# Side-chain substitutions in a minibinder against a Microbulbifer NlpC/P60 protein

The target is an NlpC/P60 family protein from Microbulbifer, possibly a single domain of it.

Target sequence: MNPQRQATLAHARGLVAKGVRWRHRGRTEWAIDCVGMIVLSLRAAGVDIEDEKHYGREPWKDGLRQKMQRRFGNPIAEPLWQPGDIAVFKSPQKTDPSHVGFLGDYPHGGFTLIHAHADQDCREHILDKRWRRLLVEVYSPWVT

Starting binder sequence: HRILRIIRRDIRIMRRLVRSAPRPVAEFLEDIFDDIEWQAEEHGASEESLEDILEDVEDALIIGKDRVPFNIRQILRRLRRRLRRELQ

The predicted pose of the binder on its target:
């Protein structure tokens, strides 16, 4: 795993270990949301990324998908997924994406999901079948 | 609108007070103050805007707790009361 991927995951896992609270549009290590975790963790690894925090409760509808595609390119296929990549999810009742998190390395194969969720704050757990059903697409900050 | 003037005044005062706070709490509060100011400037005093601003004020009090300086907490509590009255 390259140093930037390692630093990104270390920062995101640090938020999990500290029990950082979820806050809509949060951008601090005391309170953060799903997009905020992505932005702060990538920046902590030295990745230059633009932050747009002026979104409603459904950031994807406010142009976030287009901004991600412009910055990271097209979504990548599963054989190319690596730890530190950004997974995008929908809710069970909707088709539009509403949530993001990092793919984490998992010693027993597959991935974890590292994310800040309104109900659970910052967590890391196995990317199981339930979350896989909600997965829409994956982007890589490093694949070009 | 009078509630917007109160919001702007209270934010201005709290930003001055936060300059002497430890960096982590200062960053947390400044992040919230930015959201409140953005909401007030973009959406004014609509019911939805004031509800969002109230949520921001409550986030500062609930997440920050005793880590927020006492003088800032008192301003936040007073602002919370005013917002709740406005939304009745």
């Amino acid at each position: 795993m390259n140093p930037q991927r390692q630093a990104t995951l270390a920062h995101a896992r640090g938020l999990v270990a500290k029990g950082v609270r979820w806050r809509h549009r949060g951008r601090t290590e005391w309170a953060i949301d799903c997009v905020g975790m992505i932005v702060l963790s990538l920046r902590a690894a030295g990745v230059d990324i633009e932050d747009e925090k002026h979104y409603g409760r459904e950031p994807w509808k406010d142009g976030l998908r287009q901004k991600m595609q412009r910055r990271f390119g097209n979504p990548i296929a599963e054989p190319l997924w690596q730890p530190g990549d950004i997974a995008v999810f929908k809710s069970p009742q909707k088709t539009d994406p509403s949530h993001v998190g990092f793919l984490g390395d998992y010693p027993h194969g597959g991935f974890t999901l590292i994310h800040a969720h309104a109900d659970q704050d910052c967590r890391e757990h196995i990317l199981d079948k339930r979350w896989r059903r909600l997965l829409v697409e994956v982007y890589s900050p490093w694949v070009t | 609108h009078r509630i917007l003037r109160i919001i702007r005044r209270d934010i201005r005062i709290m930003r001055r007070l936060v300059r002497s706070a430890p960096r982590p709490v200062a960053e947390f509060l400044e992040d919230i103050f930015d959201d409140i100011e953005w909401q007030a400037e973009e959406h004014g005093a609509s019911e939805e805007s004031l509800e969002d601003i109230l949520e921001d004020v409550e986030d500062a009090l609930i997440i920050g707790k005793d880590r927020v300086p006492f003088n800032i907490r008192q301003i936040l509590r007073r602002l919370r009361r005013r917002l709740r009255r406005e939304l009745q």

None of these binders has been made or assayed, and every structure and binding effect described here is a computed prediction.

## Round 1: E27F

Should the binder carry E27F, its affinity for the target is predicted to hold roughly steady. The glutamate, on the binder's second helix, only grazes target T28, and the phenylalanine does the same. Exchanging a charge for an aromatic ring seems to matter little at such a peripheral position. The starting sequence remains the working design.

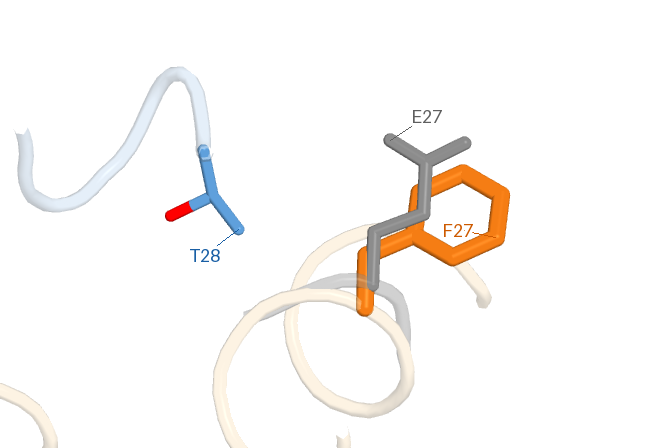
The E27F substitution beside target T28, with the old side chain in gray, the new one in orange and target residues in blue. Only one of the repeated predictions is pictured each time, with dashes for its possible hydrogen bonds; a bond that most other predictions lack is treated as absent in the text.

## Round 2: D35T

The D35T variant is predicted to bind less strongly than the working design. Binder D35, further along the second helix, forms salt bridges with target R23 and K53. Threonine makes only glancing contact with these residues and with target R25. A neutral, branched side chain cannot replace a carboxylate among positive charges, which likely accounts for the decline. The aspartate stays.

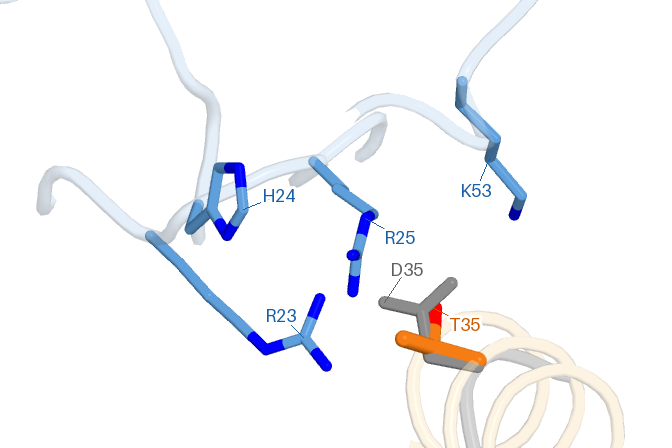
The D35T substitution with target R23, H24, R25 and K53.

## Round 3: D35L and R67S

Grafting D35L and R67S onto the working design is predicted to loosen its grip on the target severely. The variant cannot be placed on the target with confidence, so its contacts are unknown. Leucine removes the charge that pairs with target R23 and K53, while serine shortens a binder loop residue that lies against target W30. The previous round casts suspicion on position 35, but the two effects cannot be separated. Neither substitution is kept.

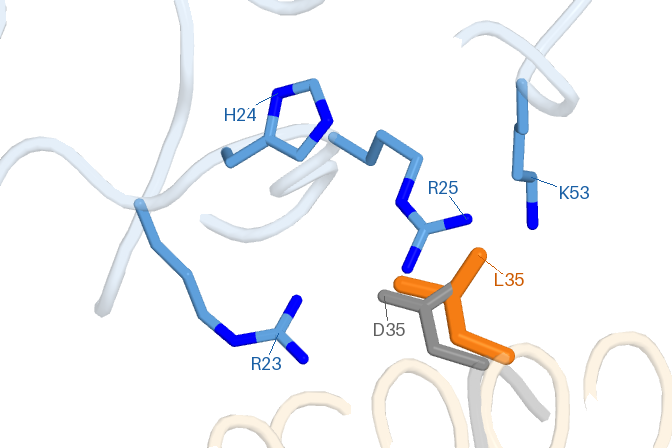
The D35L substitution with target R23, H24, R25 and K53.

## Round 4: D52Y

With D52Y in place, the binder appears in the predictions to underperform the working design. Position 52, on the binder's third helix, just brushes target R57 as either aspartate or tyrosine, so direct contacts do not explain the loss. A negative charge may be useful near this arginine even without close pairing. D52 is retained.

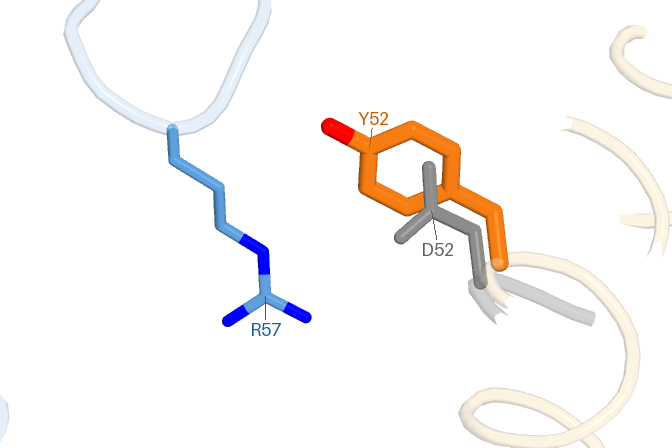
The D52Y substitution beside target R57.

## Round 5: E55L

With E55L in place, predicted binding rises. The glutamate, on the third helix, forms a salt bridge with target R57, whereas the leucine rests against that same arginine. Arginine offers a hydrocarbon stem and a flat face as well as a charge. Covering these may be worth more than an ion pair that has to compete with water. E55L enters the working design.

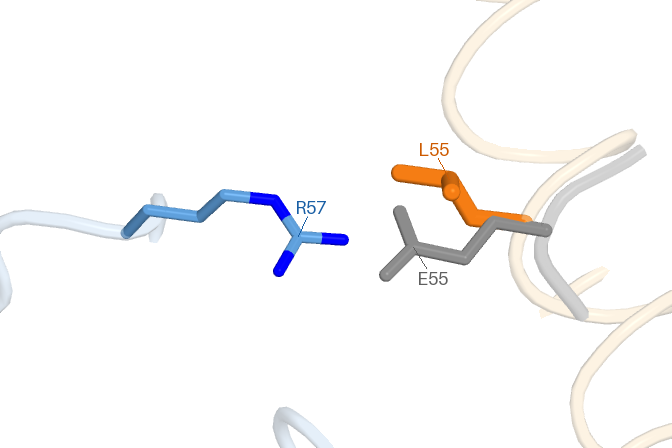
The E55L substitution beside target R57.

## Round 6: D35Q

The complex between the target and the D35Q variant is modelled as far less tight than that of the working design. Glutamine leans on target R25 but gives up the aspartate's salt bridges to target R23 and K53. Binder D56 also loses a salt bridge to target R25. As with threonine, polarity appears to be a poor substitute for charge here, and D35 is preserved.

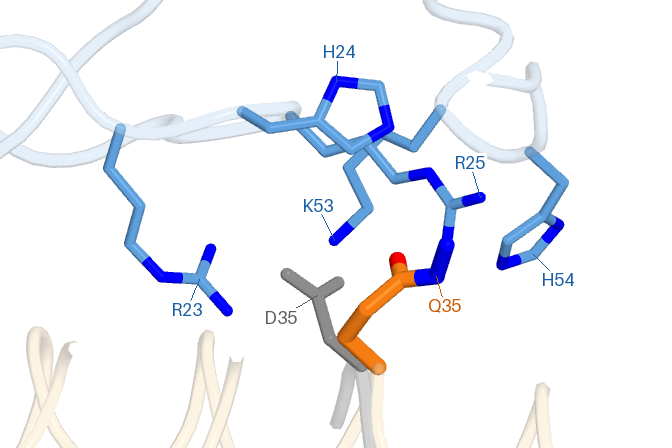
The D35Q substitution with target R23, H24, R25, K53 and H54.

## Round 7: I63W

Should the binder carry I63W, its affinity for the target is expected to fall sharply. Isoleucine 63, on the third helix, sits against target R21. The tryptophan variant yields no reliable model of the complex. The large, rigid indole may not fit the space that isoleucine occupies, although this remains conjecture. The working design keeps I63.

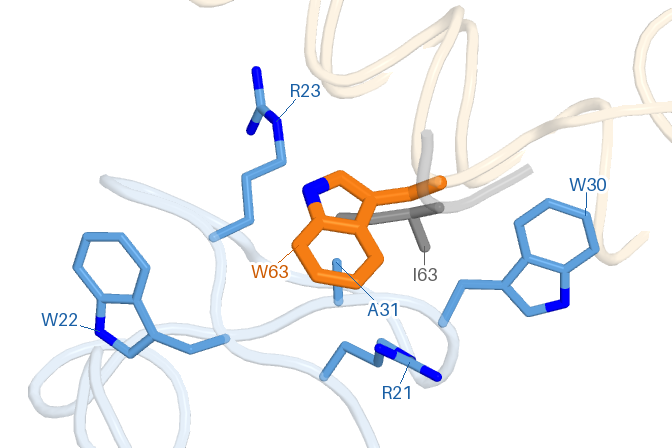
The I63W substitution with target R21, W22, R23, W30 and A31.

## Round 8: F28S and D59E

The variant combining F28S and D59E is predicted to bind much less strongly. In the working design, F28 on the second helix covers target W30 and A31, and D59 on the third lies along target R23 and pairs with its charge. No dependable binding arrangement emerges for the variant. Replacing an aromatic ring with a small polar group is the more drastic change, but lengthening the acid could also contribute. Both substitutions are discarded.

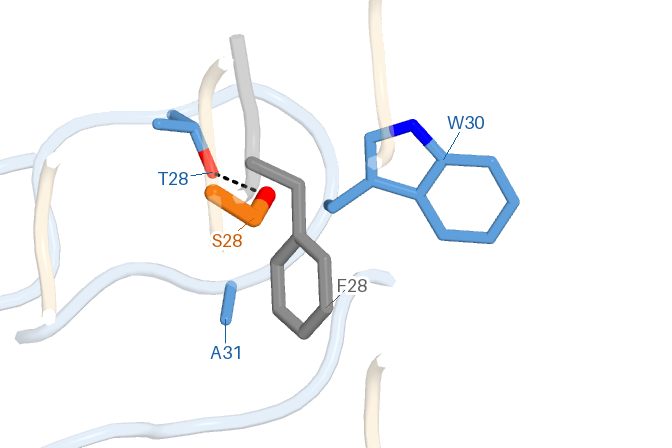
The F28S substitution with target T28, W30 and A31.

## Round 9: D56E

Grafting D56E onto the working design leaves its predicted grip on the target essentially unchanged. On the third helix, either acid forms salt bridges with target R23 and R25. Nearby, binder D52 gains a salt bridge to target R25 while binder D59 loses its bridge to target R23. The acids seem able to redistribute their partners at little net cost. The substitution is not adopted.

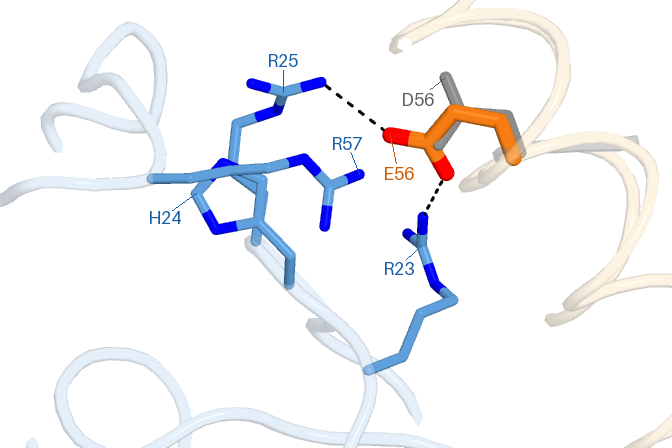
The D56E substitution with target R23, H24, R25 and R57.

## Round 10: I32K and W38E

With I32K and W38E in place, the binder appears in the predictions to fall far short of the working design. Both positions are on the second helix, where I32 rests against target R23 and W38 against target H54. The variant's position on the target is too uncertain to assign contacts. Lysine could be repelled by the arginine, and glutamate lacks the broad ring that meets the histidine. Either or both may be responsible, and neither is carried forward.

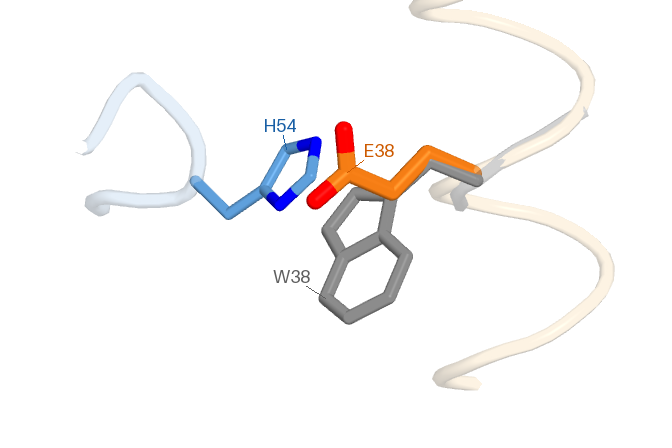
The W38E substitution beside target H54, with the variant laid onto the earlier design's pose.

## Round 11: D56N

With D56N in place, computed binding strengthens. The aspartate's salt bridges to target R23 and R25 give way to a hydrogen bond between asparagine and target R23. As with D56E, binder D52 gains a bridge to target R25 and binder D59 loses one to target R23, so that rearrangement alone cannot explain the gain. Position 56 lies between these two acids, and a neutral amide may ease the crowding of negative charge while still engaging the arginine. D56N joins E55L in the working design.

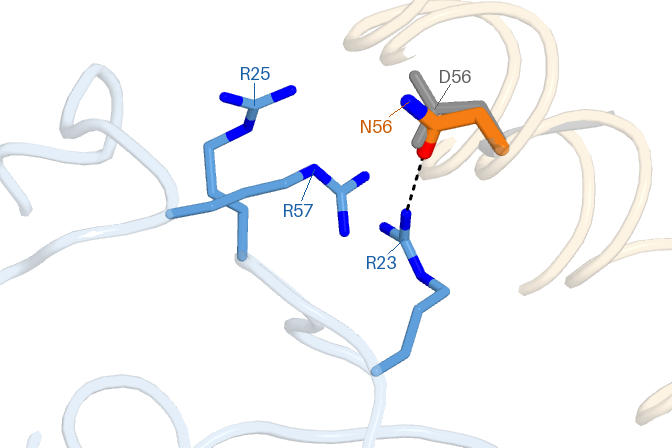
The D56N substitution with target R23, R25 and R57.

## Round 12: F28A and R67L

The complex between the target and the variant bearing F28A and R67L is predicted to be much weaker than that of the working design. Alanine still touches target W30 but no longer reaches target A31, and leucine takes over the arginine's contact with target W30. Binder I63 also loses contact with target R21. Shrinking F28 plausibly leaves the nonpolar patch underfilled, consistent with round 8, though neither round changes it alone. F28 and R67 both remain.

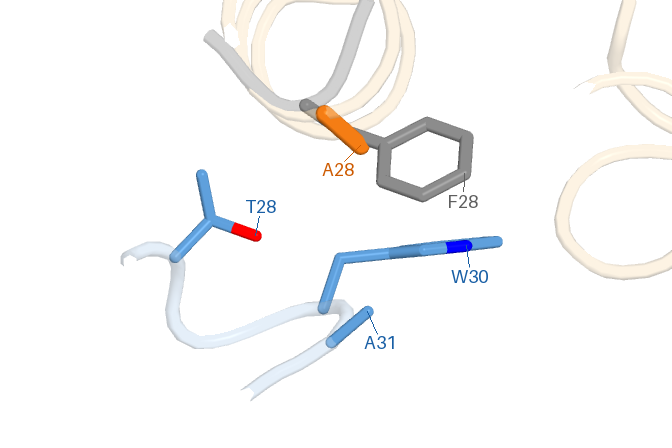
The F28A substitution with target T28, W30 and A31.

## Round 13: D35Q

Should the binder carry D35Q, now alongside N56, its predicted affinity for the target will drop steeply. In this background D35 forms salt bridges with target R23, R25 and K53, whereas glutamine merely lies against R25. Binder D59 recovers its bridge to target R23, evidently without compensating. The agreement with round 6 strengthens the case for a negative charge at position 35, and the working design is unchanged.

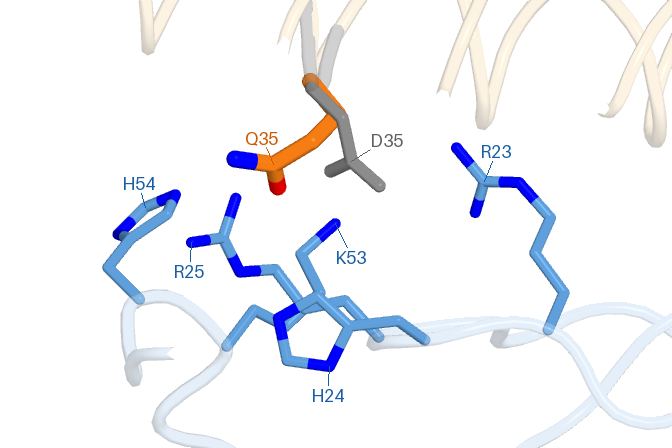
The D35Q substitution in the N56 background, with target R23, H24, R25, K53 and H54.

## Round 14: V25A and Q39E

The variant with V25A and Q39E is predicted to bind more strongly. Both substitutions fall on the second helix. Alanine preserves the valine's contact with target W30, and glutamate, like glutamine, only skims target R25. Binder D59 regains its salt bridge to target R23, while binder D35 loses the one to target R25.

These contacts offer no clear explanation. Alanine favors helix formation more than valine does, and an added acid suits a positively charged surface, but neither substitution can be credited individually. Both enter the working design.

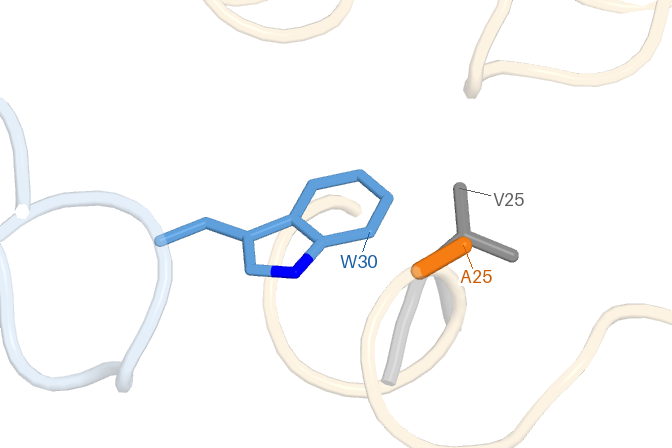
The V25A substitution beside target W30.

## Round 15: D52E

Grafting D52E onto the working design is expected to leave its grip on the target about the same. Binder D52 now forms a salt bridge with target R57, and glutamate maintains it. Together with the earlier tyrosine result, this suggests that charge matters more than exact length at this position. The working design retains D52.

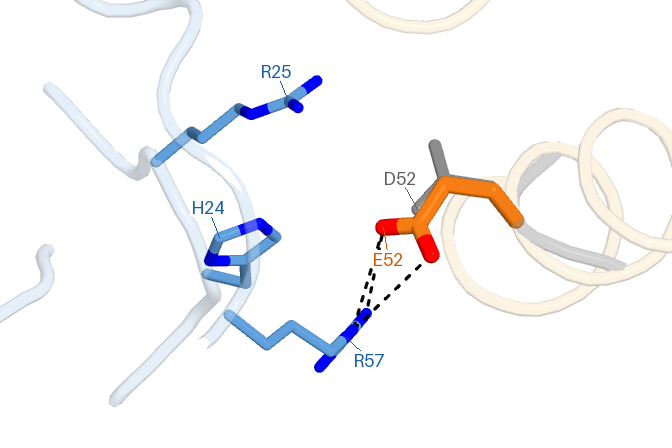
The D52E substitution with target H24, R25 and R57.

## Round 16: F70A

With F70A in place, the binder appears to match the working design in predicted binding. Neither side chain, on the binder's fourth helix, makes lasting contact with the target, which probably explains the tolerance. Binder D59 again loses its salt bridge to target R23, at no evident cost. The substitution is not taken up.

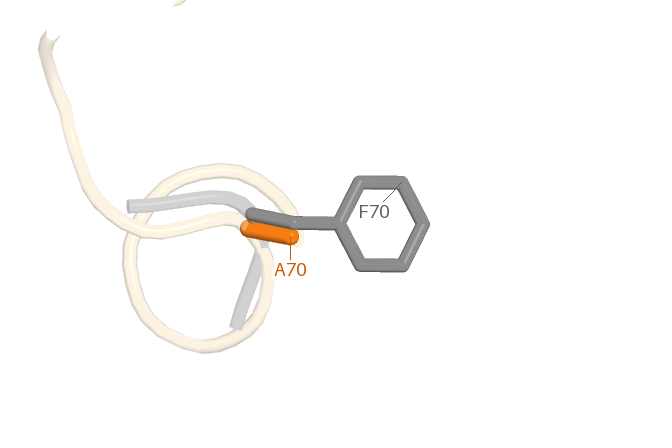
The F70A substitution, with no target residue close enough to be drawn.

## The final design

The best design overall is the one reached in round 14, carrying V25A, Q39E, E55L and D56N. It is predicted to bind far better than the starting design, and its interface is modelled with confidence.

Final binder sequence: HRILRIIRRDIRIMRRLVRSAPRPAAEFLEDIFDDIEWEAEEHGASEESLEDILLNVEDALIIGKDRVPFNIRQILRRLRRRLRRELQ

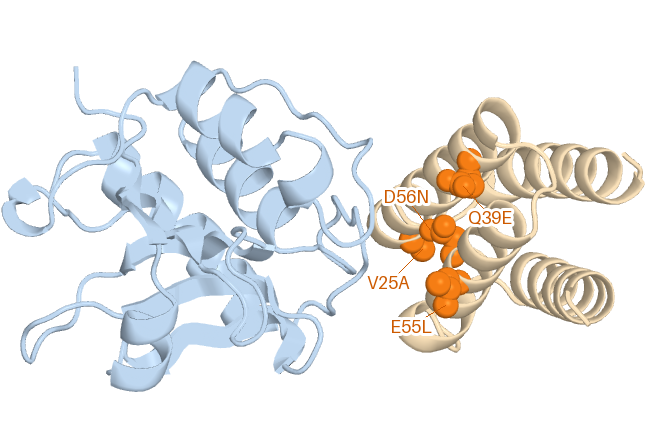
The whole final complex, with the target in pale blue, the binder in pale orange and the side chains that differ from the start as orange spheres.

## What the target asks of a binder

The site consists of target loops that present a basic surface beside the nonpolar W30 and A31. The predictions most clearly favor an aspartate at binder position 35, paired with target R23 and K53. Binder D31 engages the same residues and the backbone of target R27, although it is never varied. An acid of either length suits position 52, facing target R57.

The predictions do not favor acids everywhere. Leucine is preferred at binder position 55, against target R57, and asparagine at 56, hydrogen bonded to target R23. The salt bridge from binder D59 to that arginine comes and goes without tracking the outcome.

Binder P24, A25, F28 and R67 cover target W30, while binder I63 meets target R21 and A31. Binder I32 lies against target R23, and binder W38 contacts and hydrogen bonds to target H54. The models support keeping F28, I32, W38 and R67, though the evidence comes only from paired substitutions. They also favor A25 together with E39, and tolerate the changes tried at binder positions 27 and 70. What they disfavor most is neutralizing D35, enlarging I63 to tryptophan, and combinations that strip away the aromatic side chain at 28 or 38.